# Interface edits in a minibinder against a PTS EIIA type-2 domain

The binder covered a target surface made of a helix with a nonpolar face and basic side chains, an adjacent hydrophobic patch, and a loop with exposed backbone groups. The target was a PTS EIIA type-2 domain-containing protein from unclassified Candidatus Omnitrophota. All structures and binding effects described here were inferred by computation, not observed in experiments.

Target sequence: MKIMDFLSKKAIGADIKSTKKEDVIRELVDLLIASEEIDKKYRNKLIEQLMAREALGSTAIGQGVGIPHTKSECVNKLIAVFGLSQAGVDFDSLDGEKAYIFFLLIAPIDSAGPHLKALARISRLLKDKYFRDALRECKDEKSILKVIVQEDEKKI

Starting 76-residue minibinder: DFLRQVAEFKRQSLEEKARIMRRALKRALHASQGSNEAAAMRAPTMVYYLLAAIGPDNIDRLVEAFNEQIYNPDAD

Structure prediction before any mutation:
Amino acid sequence: MKIMDFLSKKAIGADIKSTKKEDVIRELVDLLIASEEIDKKYRNKLIEQLMAREALGSTAIGQGVGIPHTKSECVNKLIAVFGLSQAGVDFDSLDGEKAYIFFLLIAPIDSAGPHLKALARISRLLKDKYFRDALRECKDEKSILKVIVQEDEKKI
Amino acid sequence: DFLRQVAEFKRQSLEEKARIMRRALKRALHASQGSNEAAAMRAPTMVYYLLAAIGPDNIDRLVEAFNEQIYNPDAD
């Protein structure tokens, strides 16, 4: 499974403006709506489901990375959105630091296998400091897409 | 509770980490088929935290074991 199998080229934000957890989740969901991956009528339900998952423990795992995720009946395929924050977000990261790099992932209720594979793929690529630094140096969506595609092609 | 289990996982040998990952993944796949919503949320969350705890030196080997379990969930 490759990241580009579930990440739309339009669902990339280079300038996340929010600095608090729920606001960033709203901004990322709004980016999914703007990219036409999600119907806007599901906005509040998806935000609620993402926040319910966050309540179990932060999805910001350290080293500037957050991977907000949930299962939802609002989608019929695995979808993701990418967001980059220059200022950083107070996301209750496990290492006590800010998060800058966000992959938000929504999976269908009946797609537990694909959901877990996507989390594993994202986690694996983001272990590489070079990849994280390259993402954080990007200034626009086109540059972010190029960095993601190159890393996704390089790793099996 | 997750943090305690993650700390124990980090201390394990590579072989034991692979077993723990396969068992956690099996539980998460099984919980997705049941009616217990709390388990359906907690079991994948445990898998996520184990994935996050893998060091860069071991990530390829442990993700390979993870992918094997998804293709053959009854193997272990």

Each mutant was made from, and compared with, the best design at that point, called the template. Edited positions always belong to the binder.

## M41R/Y48F/V63I/F66L

In binder helix 3, M41 touched target A52 and L56, while Y48 lay against target T59, I61, I67, H69 and L119. In helix 4, V63 met target R124, and F66 met target L116 and A120. Predicted affinity decreased sharply. No reliable pose emerged, and no single edit could be blamed.

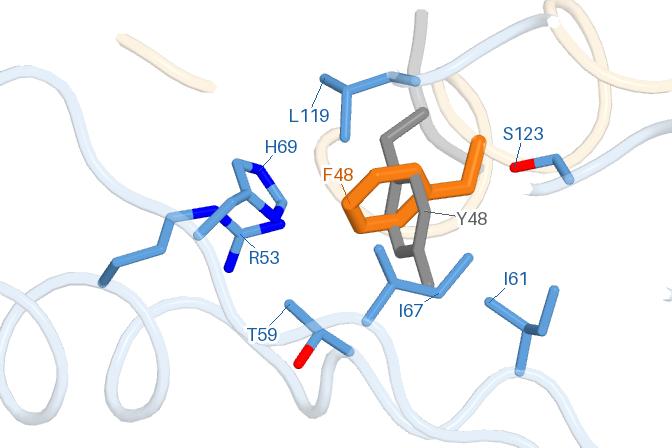
Y48F near target T59, I61 and H69, with the old side chain gray, the new one orange and target residues blue. Throughout, dashed lines are the polar contacts of just the one model drawn; the text follows the consensus of the predictions, so the two can differ.

## P44I/F66L

P44, in helix 3, only grazed target L116, and F66 rested on target L116 and A120. The pair gave a large predicted gain and became the template. I44 reached target K71, H115 and L116, while L66 kept only A120. Isoleucine plausibly added nonpolar packing and suited the helix better than proline, although this mutant did not separate the edits.

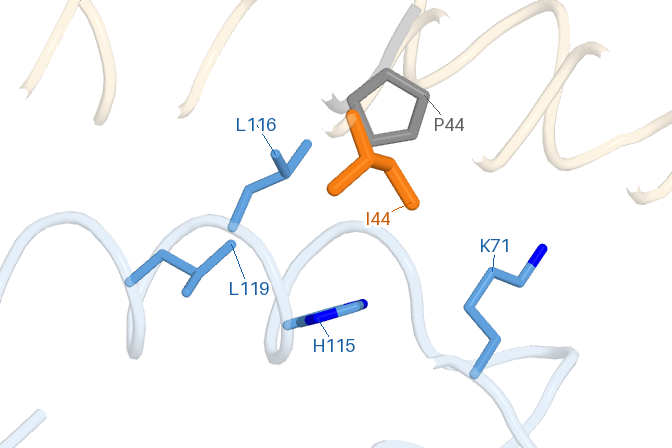
P44I beside target K71, H115 and L116.

## Y48F

Y48 hydrogen-bonded to the backbone of target T59 and lay against T59, I61, I67 and H69. Predicted affinity was essentially unchanged, and the template was kept. Phenylalanine lost the hydrogen bond but preserved the packing, suggesting that the ring mattered more than its hydroxyl.

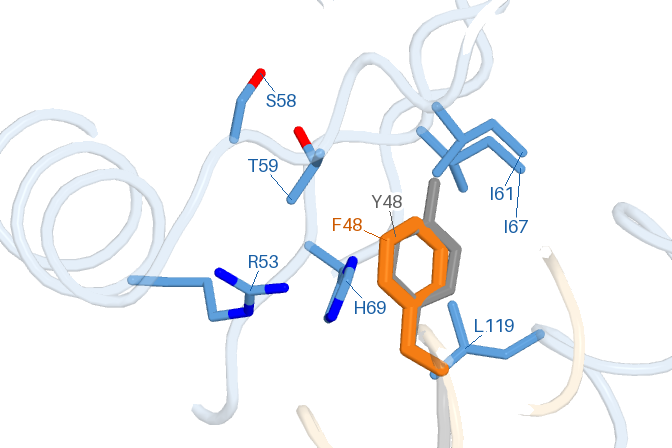
Y48F among target T59, I61, I67 and H69.

## L25E/L29M/M41I/I70K

In helix 2, L25 and L29 touched target L116, with L29 also reaching A112. M41 spanned target R53, L56, T70 and K71, and I70, in helix 4, met target K117. The mutant underperformed badly in silico and could not be placed with confidence. Glutamate beside a hydrophobic surface and lysine beside another lysine were possible liabilities.

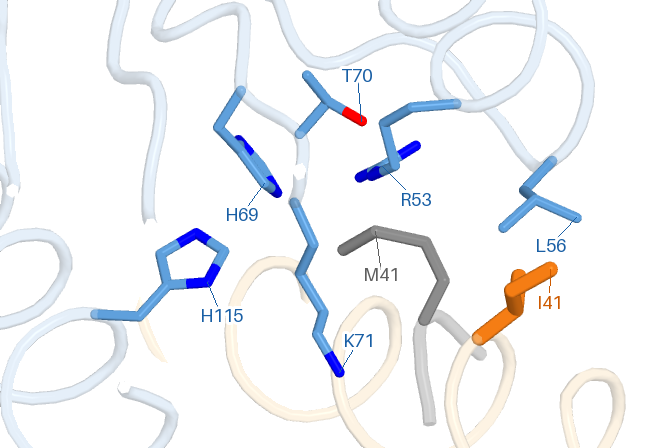
M41I laid onto the template's pose, near target R53, L56, T70 and K71.

## R42F/Y49F/I59V/L66F

In helix 3, R42 touched target L56, and Y49 hydrogen-bonded to the backbone of target G57 and S58. In helix 4, I59 met target R124 and K127, and L66 met target A120. The combination was computed to be strongly unfavorable. Without a trustworthy pose, contacts could not explain why.

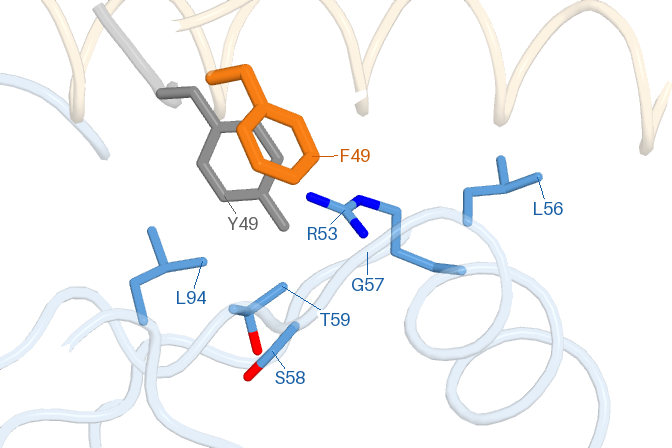
Y49F near target G57, S58 and L94.

## Y49L/I59W

Besides its hydrogen bonds, Y49 rested against target G57 and L94, while I59 lay along target R124 and K127. The result was a predicted loss. L49 merely brushed target I61, whereas W59 kept its partners and added target S123. Leucine, shorter and unable to make side-chain hydrogen bonds, probably released the target loop.

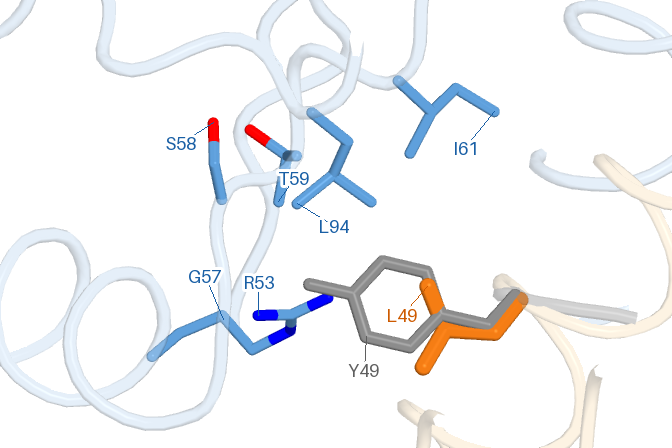
Y49L near target G57, S58, I61 and L94.

## A52Q

Binder A52, in helix 3, touched target I61 and hydrogen-bonded through its backbone to target K127. The edit was computed to be neutral and was not retained. Glutamine kept both contacts and added a hydrogen bond to target S123, which may only have repaid the cost of desolvating the amide.

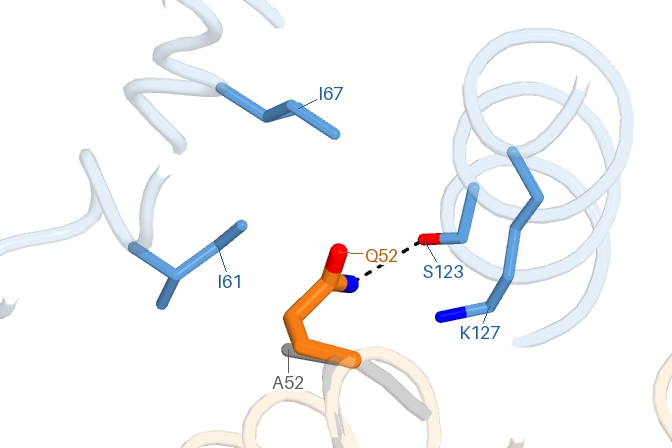
A52Q with target I61, S123 and K127.

## I44S/P56A

I44 sat against target K71, H115 and L116, while the loop residue P56 scarcely reached target K127. Predicted affinity fell steeply. S44 only grazed target L116, binder M41 lost target T70 and K71, and A56 remained peripheral. The small polar serine likely left a hydrophobic site underfilled.

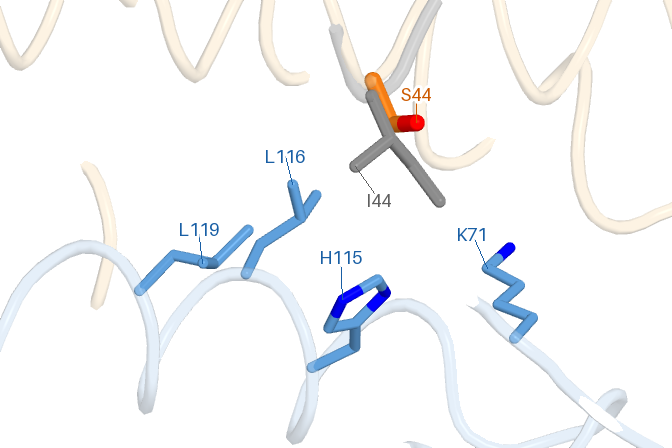
I44S beside target K71, H115 and L116.

## Y49H/I54Q

Y49 held the target loop at G57 and S58, and the backbone of binder loop residue I54 bonded to target K127. Together the edits were expected to hurt binding. Q54 kept its backbone bond, but H49 barely reached the loop, and binder L51 lost target L119 and K127. Histidine was perhaps too short to replace tyrosine.

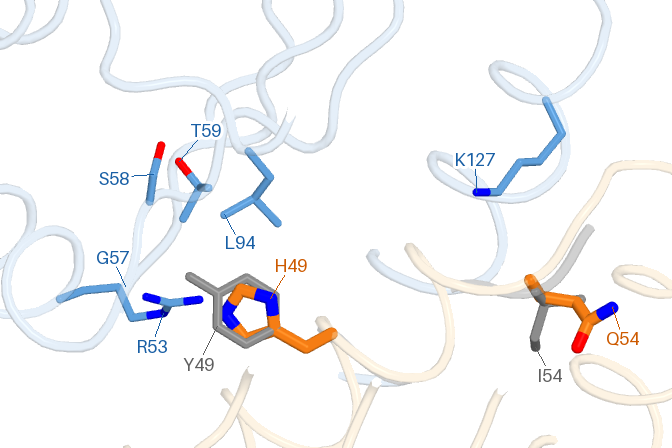
Y49H/I54Q with target G57, S58, L94 and K127.

## A28I/M41N

A28, in helix 2, lightly touched target L116, and M41 stretched across target R53, L56, T70 and K71. A large predicted loss followed. N41 hydrogen-bonded to target T70 and the K71 backbone, I28 made only glancing contacts, and binder L29 and I44 both lost target L116. The new polar bonds apparently could not replace the lost packing.

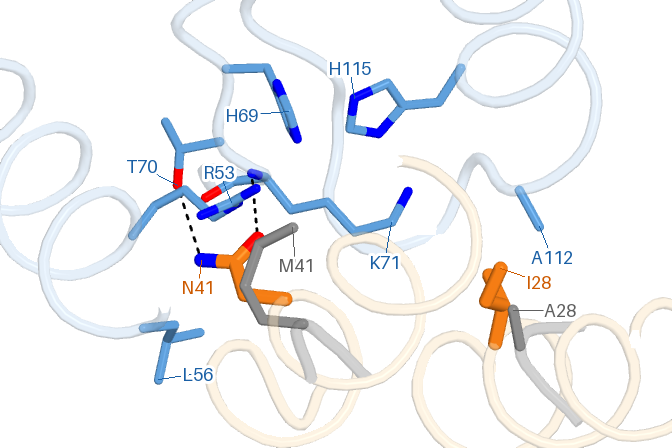
A28I/M41N near target R53, L56, T70, K71 and A112.

## R42E/P56R

R42 leaned on target L56, and P56 lay at the fringe of target K127. This mutant underperformed by a wide margin in silico. Yet E42 still touched target L56, and R56 formed a salt bridge with target D128. Binder V63 lost target A120, but the contacts did not explain so large a drop.

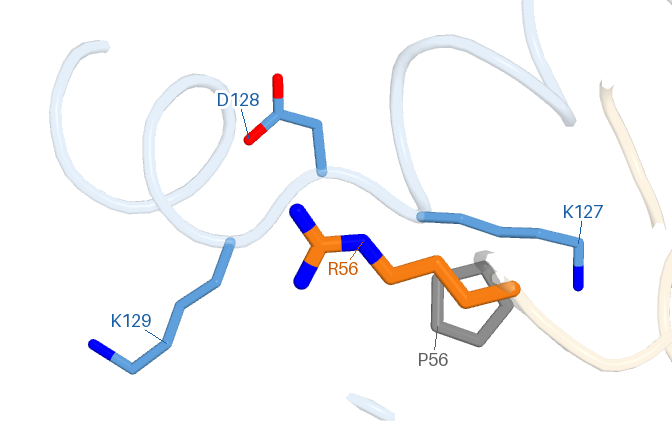
P56R near target K127, D128 and K129.

## Y48F/I59A

Y48 occupied the patch around target I61 and bonded to the T59 backbone, while binder I59 touched target R124 and K127. Predicted affinity held steady, and the template stayed. F48 preserved the ring contacts and A59 kept only target K127, suggesting that neither the hydroxyl nor a bulky residue at 59 was essential.

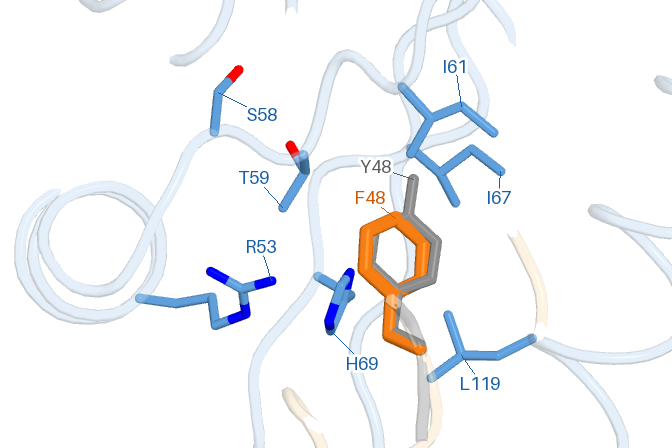
Y48F with target T59, I61, I67 and H69.

## Y48S/I70R

The Y48 ring contacted target T59, I61, I67 and H69, and I70 contacted target K117. The pair was computed to be highly unfavorable. S48 hydrogen-bonded to target R53 but gave up the ring's packing, and R70 found no stable partner. Emptying the hydrophobic patch was a likely cost, possibly compounded by repulsion from target K117.

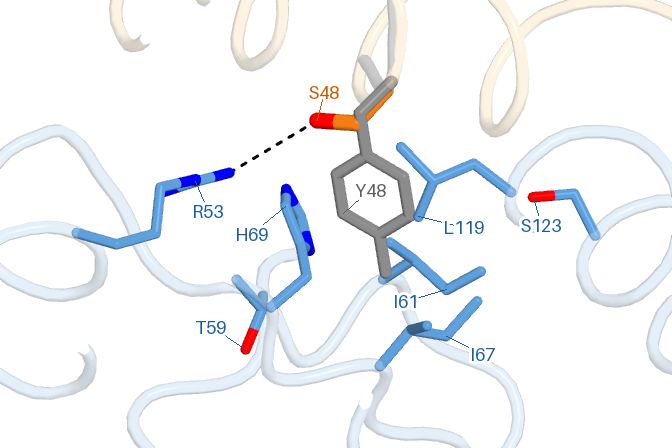
Y48S with target R53, T59, I61, I67 and H69.

## L66F

L66 touched only target A120. With phenylalanine restored, predicted affinity increased, and this mutant became the template. F66 reached target L116 as well as A120, probably covering more of the nonpolar helix face. The design now differed from the start only by P44I, which tied the earlier gain to that edit.

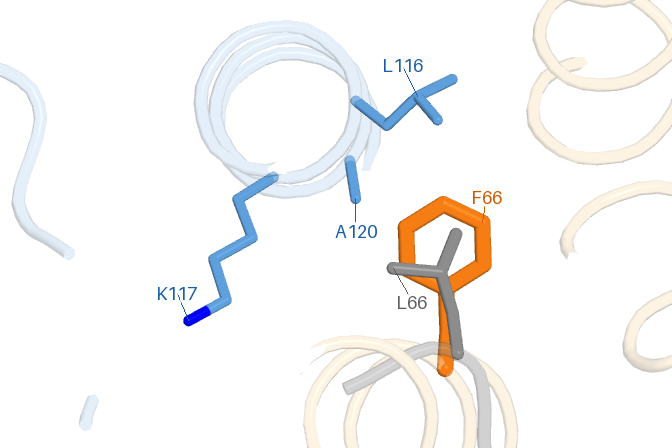
L66F beside target L116, K117 and A120.

## I44W/P56W/F66V/I70E

I44 met target K71, H115 and L116, and P56 skimmed target K127. F66 covered target L116 and A120, and I70 touched target G113, L116 and K117. The edits were expected to hurt binding severely. The pose shifted, leaving W44 on target A112 and W56 on target S123, with V66 and E70 disengaged. Tryptophan may have been too bulky at 44, though its effect was not isolated.

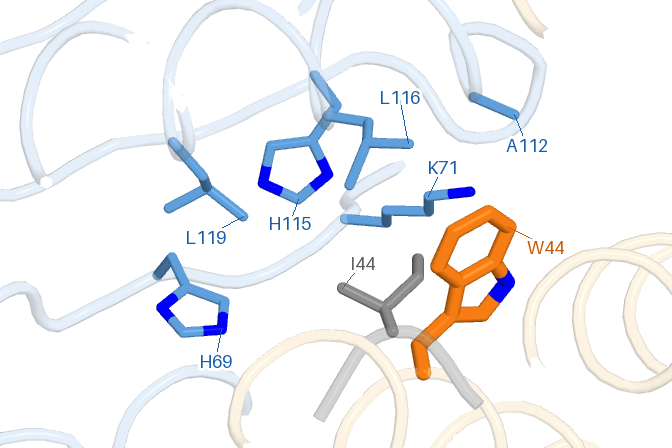
I44W near target K71, A112, H115 and L116.

## I54A/N58E/F66L/Y71A

I54 bonded through its backbone to target K127, and F66 touched target L116 and A120. N58 and Y71, in helix 4, had no persistent target contacts in this template. The mutant outperformed the template in silico and replaced it. A54 kept the backbone bond, L66 met target K117 and A120, and E58 and A71 stayed off the target. These contacts did not explain the gain, particularly as phenylalanine had been preferred at 66 when compared alone.

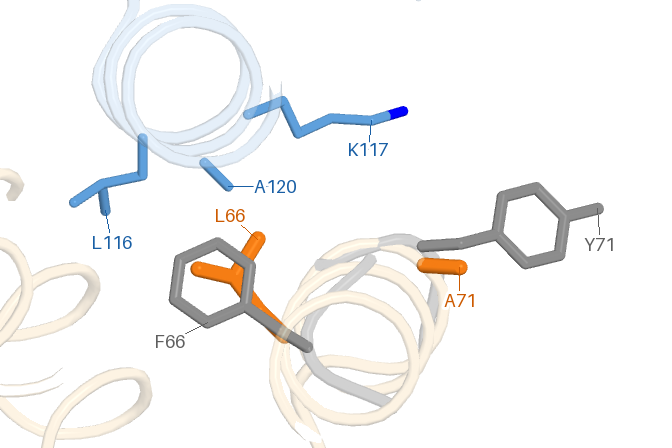
F66L and Y71A with target L116, K117 and A120.

## M41Q/T45E/Y49I/L66Y

M41 spanned target R53, L56, T70 and K71, and nearby T45 hydrogen-bonded to target R53. Y49 held target G57 and S58, and L66 touched target K117 and A120. The predicted loss was large. E45 formed a salt bridge with target R53 and Y66 bonded to the target L116 backbone, but Q41 kept only target K71 and I49 lost contact. The losses at 41 and 49 probably outweighed the new polar interactions.

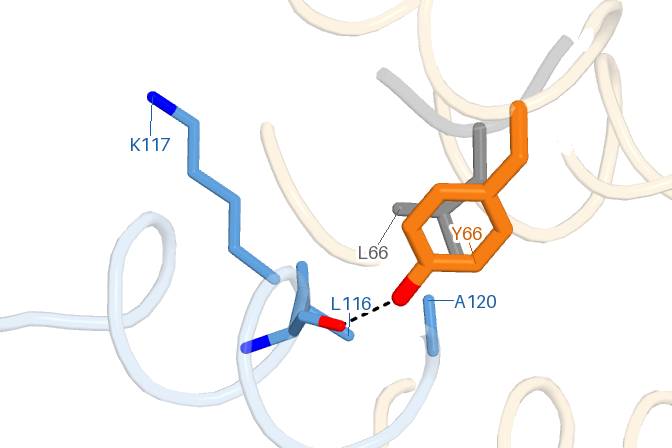
L66Y beside target L116, K117 and A120.

## The design carrying P44I/I54A/N58E/F66L/Y71A

The best design overall came from the I54A/N58E/F66L/Y71A mutant, which had inherited P44I. It far outperformed the start in silico, and its interface was modelled with confidence.

Final sequence: DFLRQVAEFKRQSLEEKARIMRRALKRALHASQGSNEAAAMRAITMVYYLLAAAGPDEIDRLVEALNEQIANPDAD

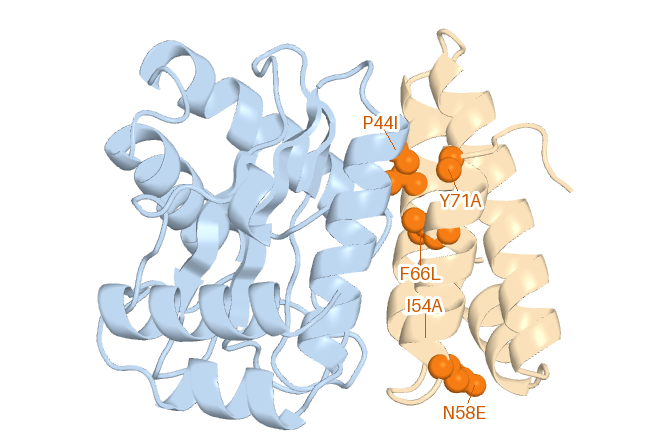
The final complex, with the target pale blue, the binder pale orange and side chains that differ from the start as orange spheres.

## What the predictions favored

Binder helix 3 carried the core of the interface. The predictions favored a medium-sized hydrophobic residue, isoleucine, at 44 against target K71, H115 and L116, and an aromatic ring, tyrosine or phenylalanine, at 48 over target I61, I67 and H69. They also favored keeping the flexible methionine at 41 and the tyrosine at 49, which reached the backbone of target G57 and S58. Every mutant altering either of these two positions underperformed, although each carried other edits.

Along the target helix from A112 to K127, the favored designs had nonpolar residues at binder 25, 29, 66 and 70. Phenylalanine beat leucine at 66 in direct comparison, but leucine served in the best design. Binder D60 paired with target R124, and backbone groups at 51, 52 and 54 held target K127, with some side-chain freedom at 52, 54 and 59.

The predictions disfavored combinations that put serine at 44 or 48, tryptophan at 44, shorter residues at 49, or a charge at 70. Added hydrogen bonds and salt bridges did not rescue mutants that gave up core packing.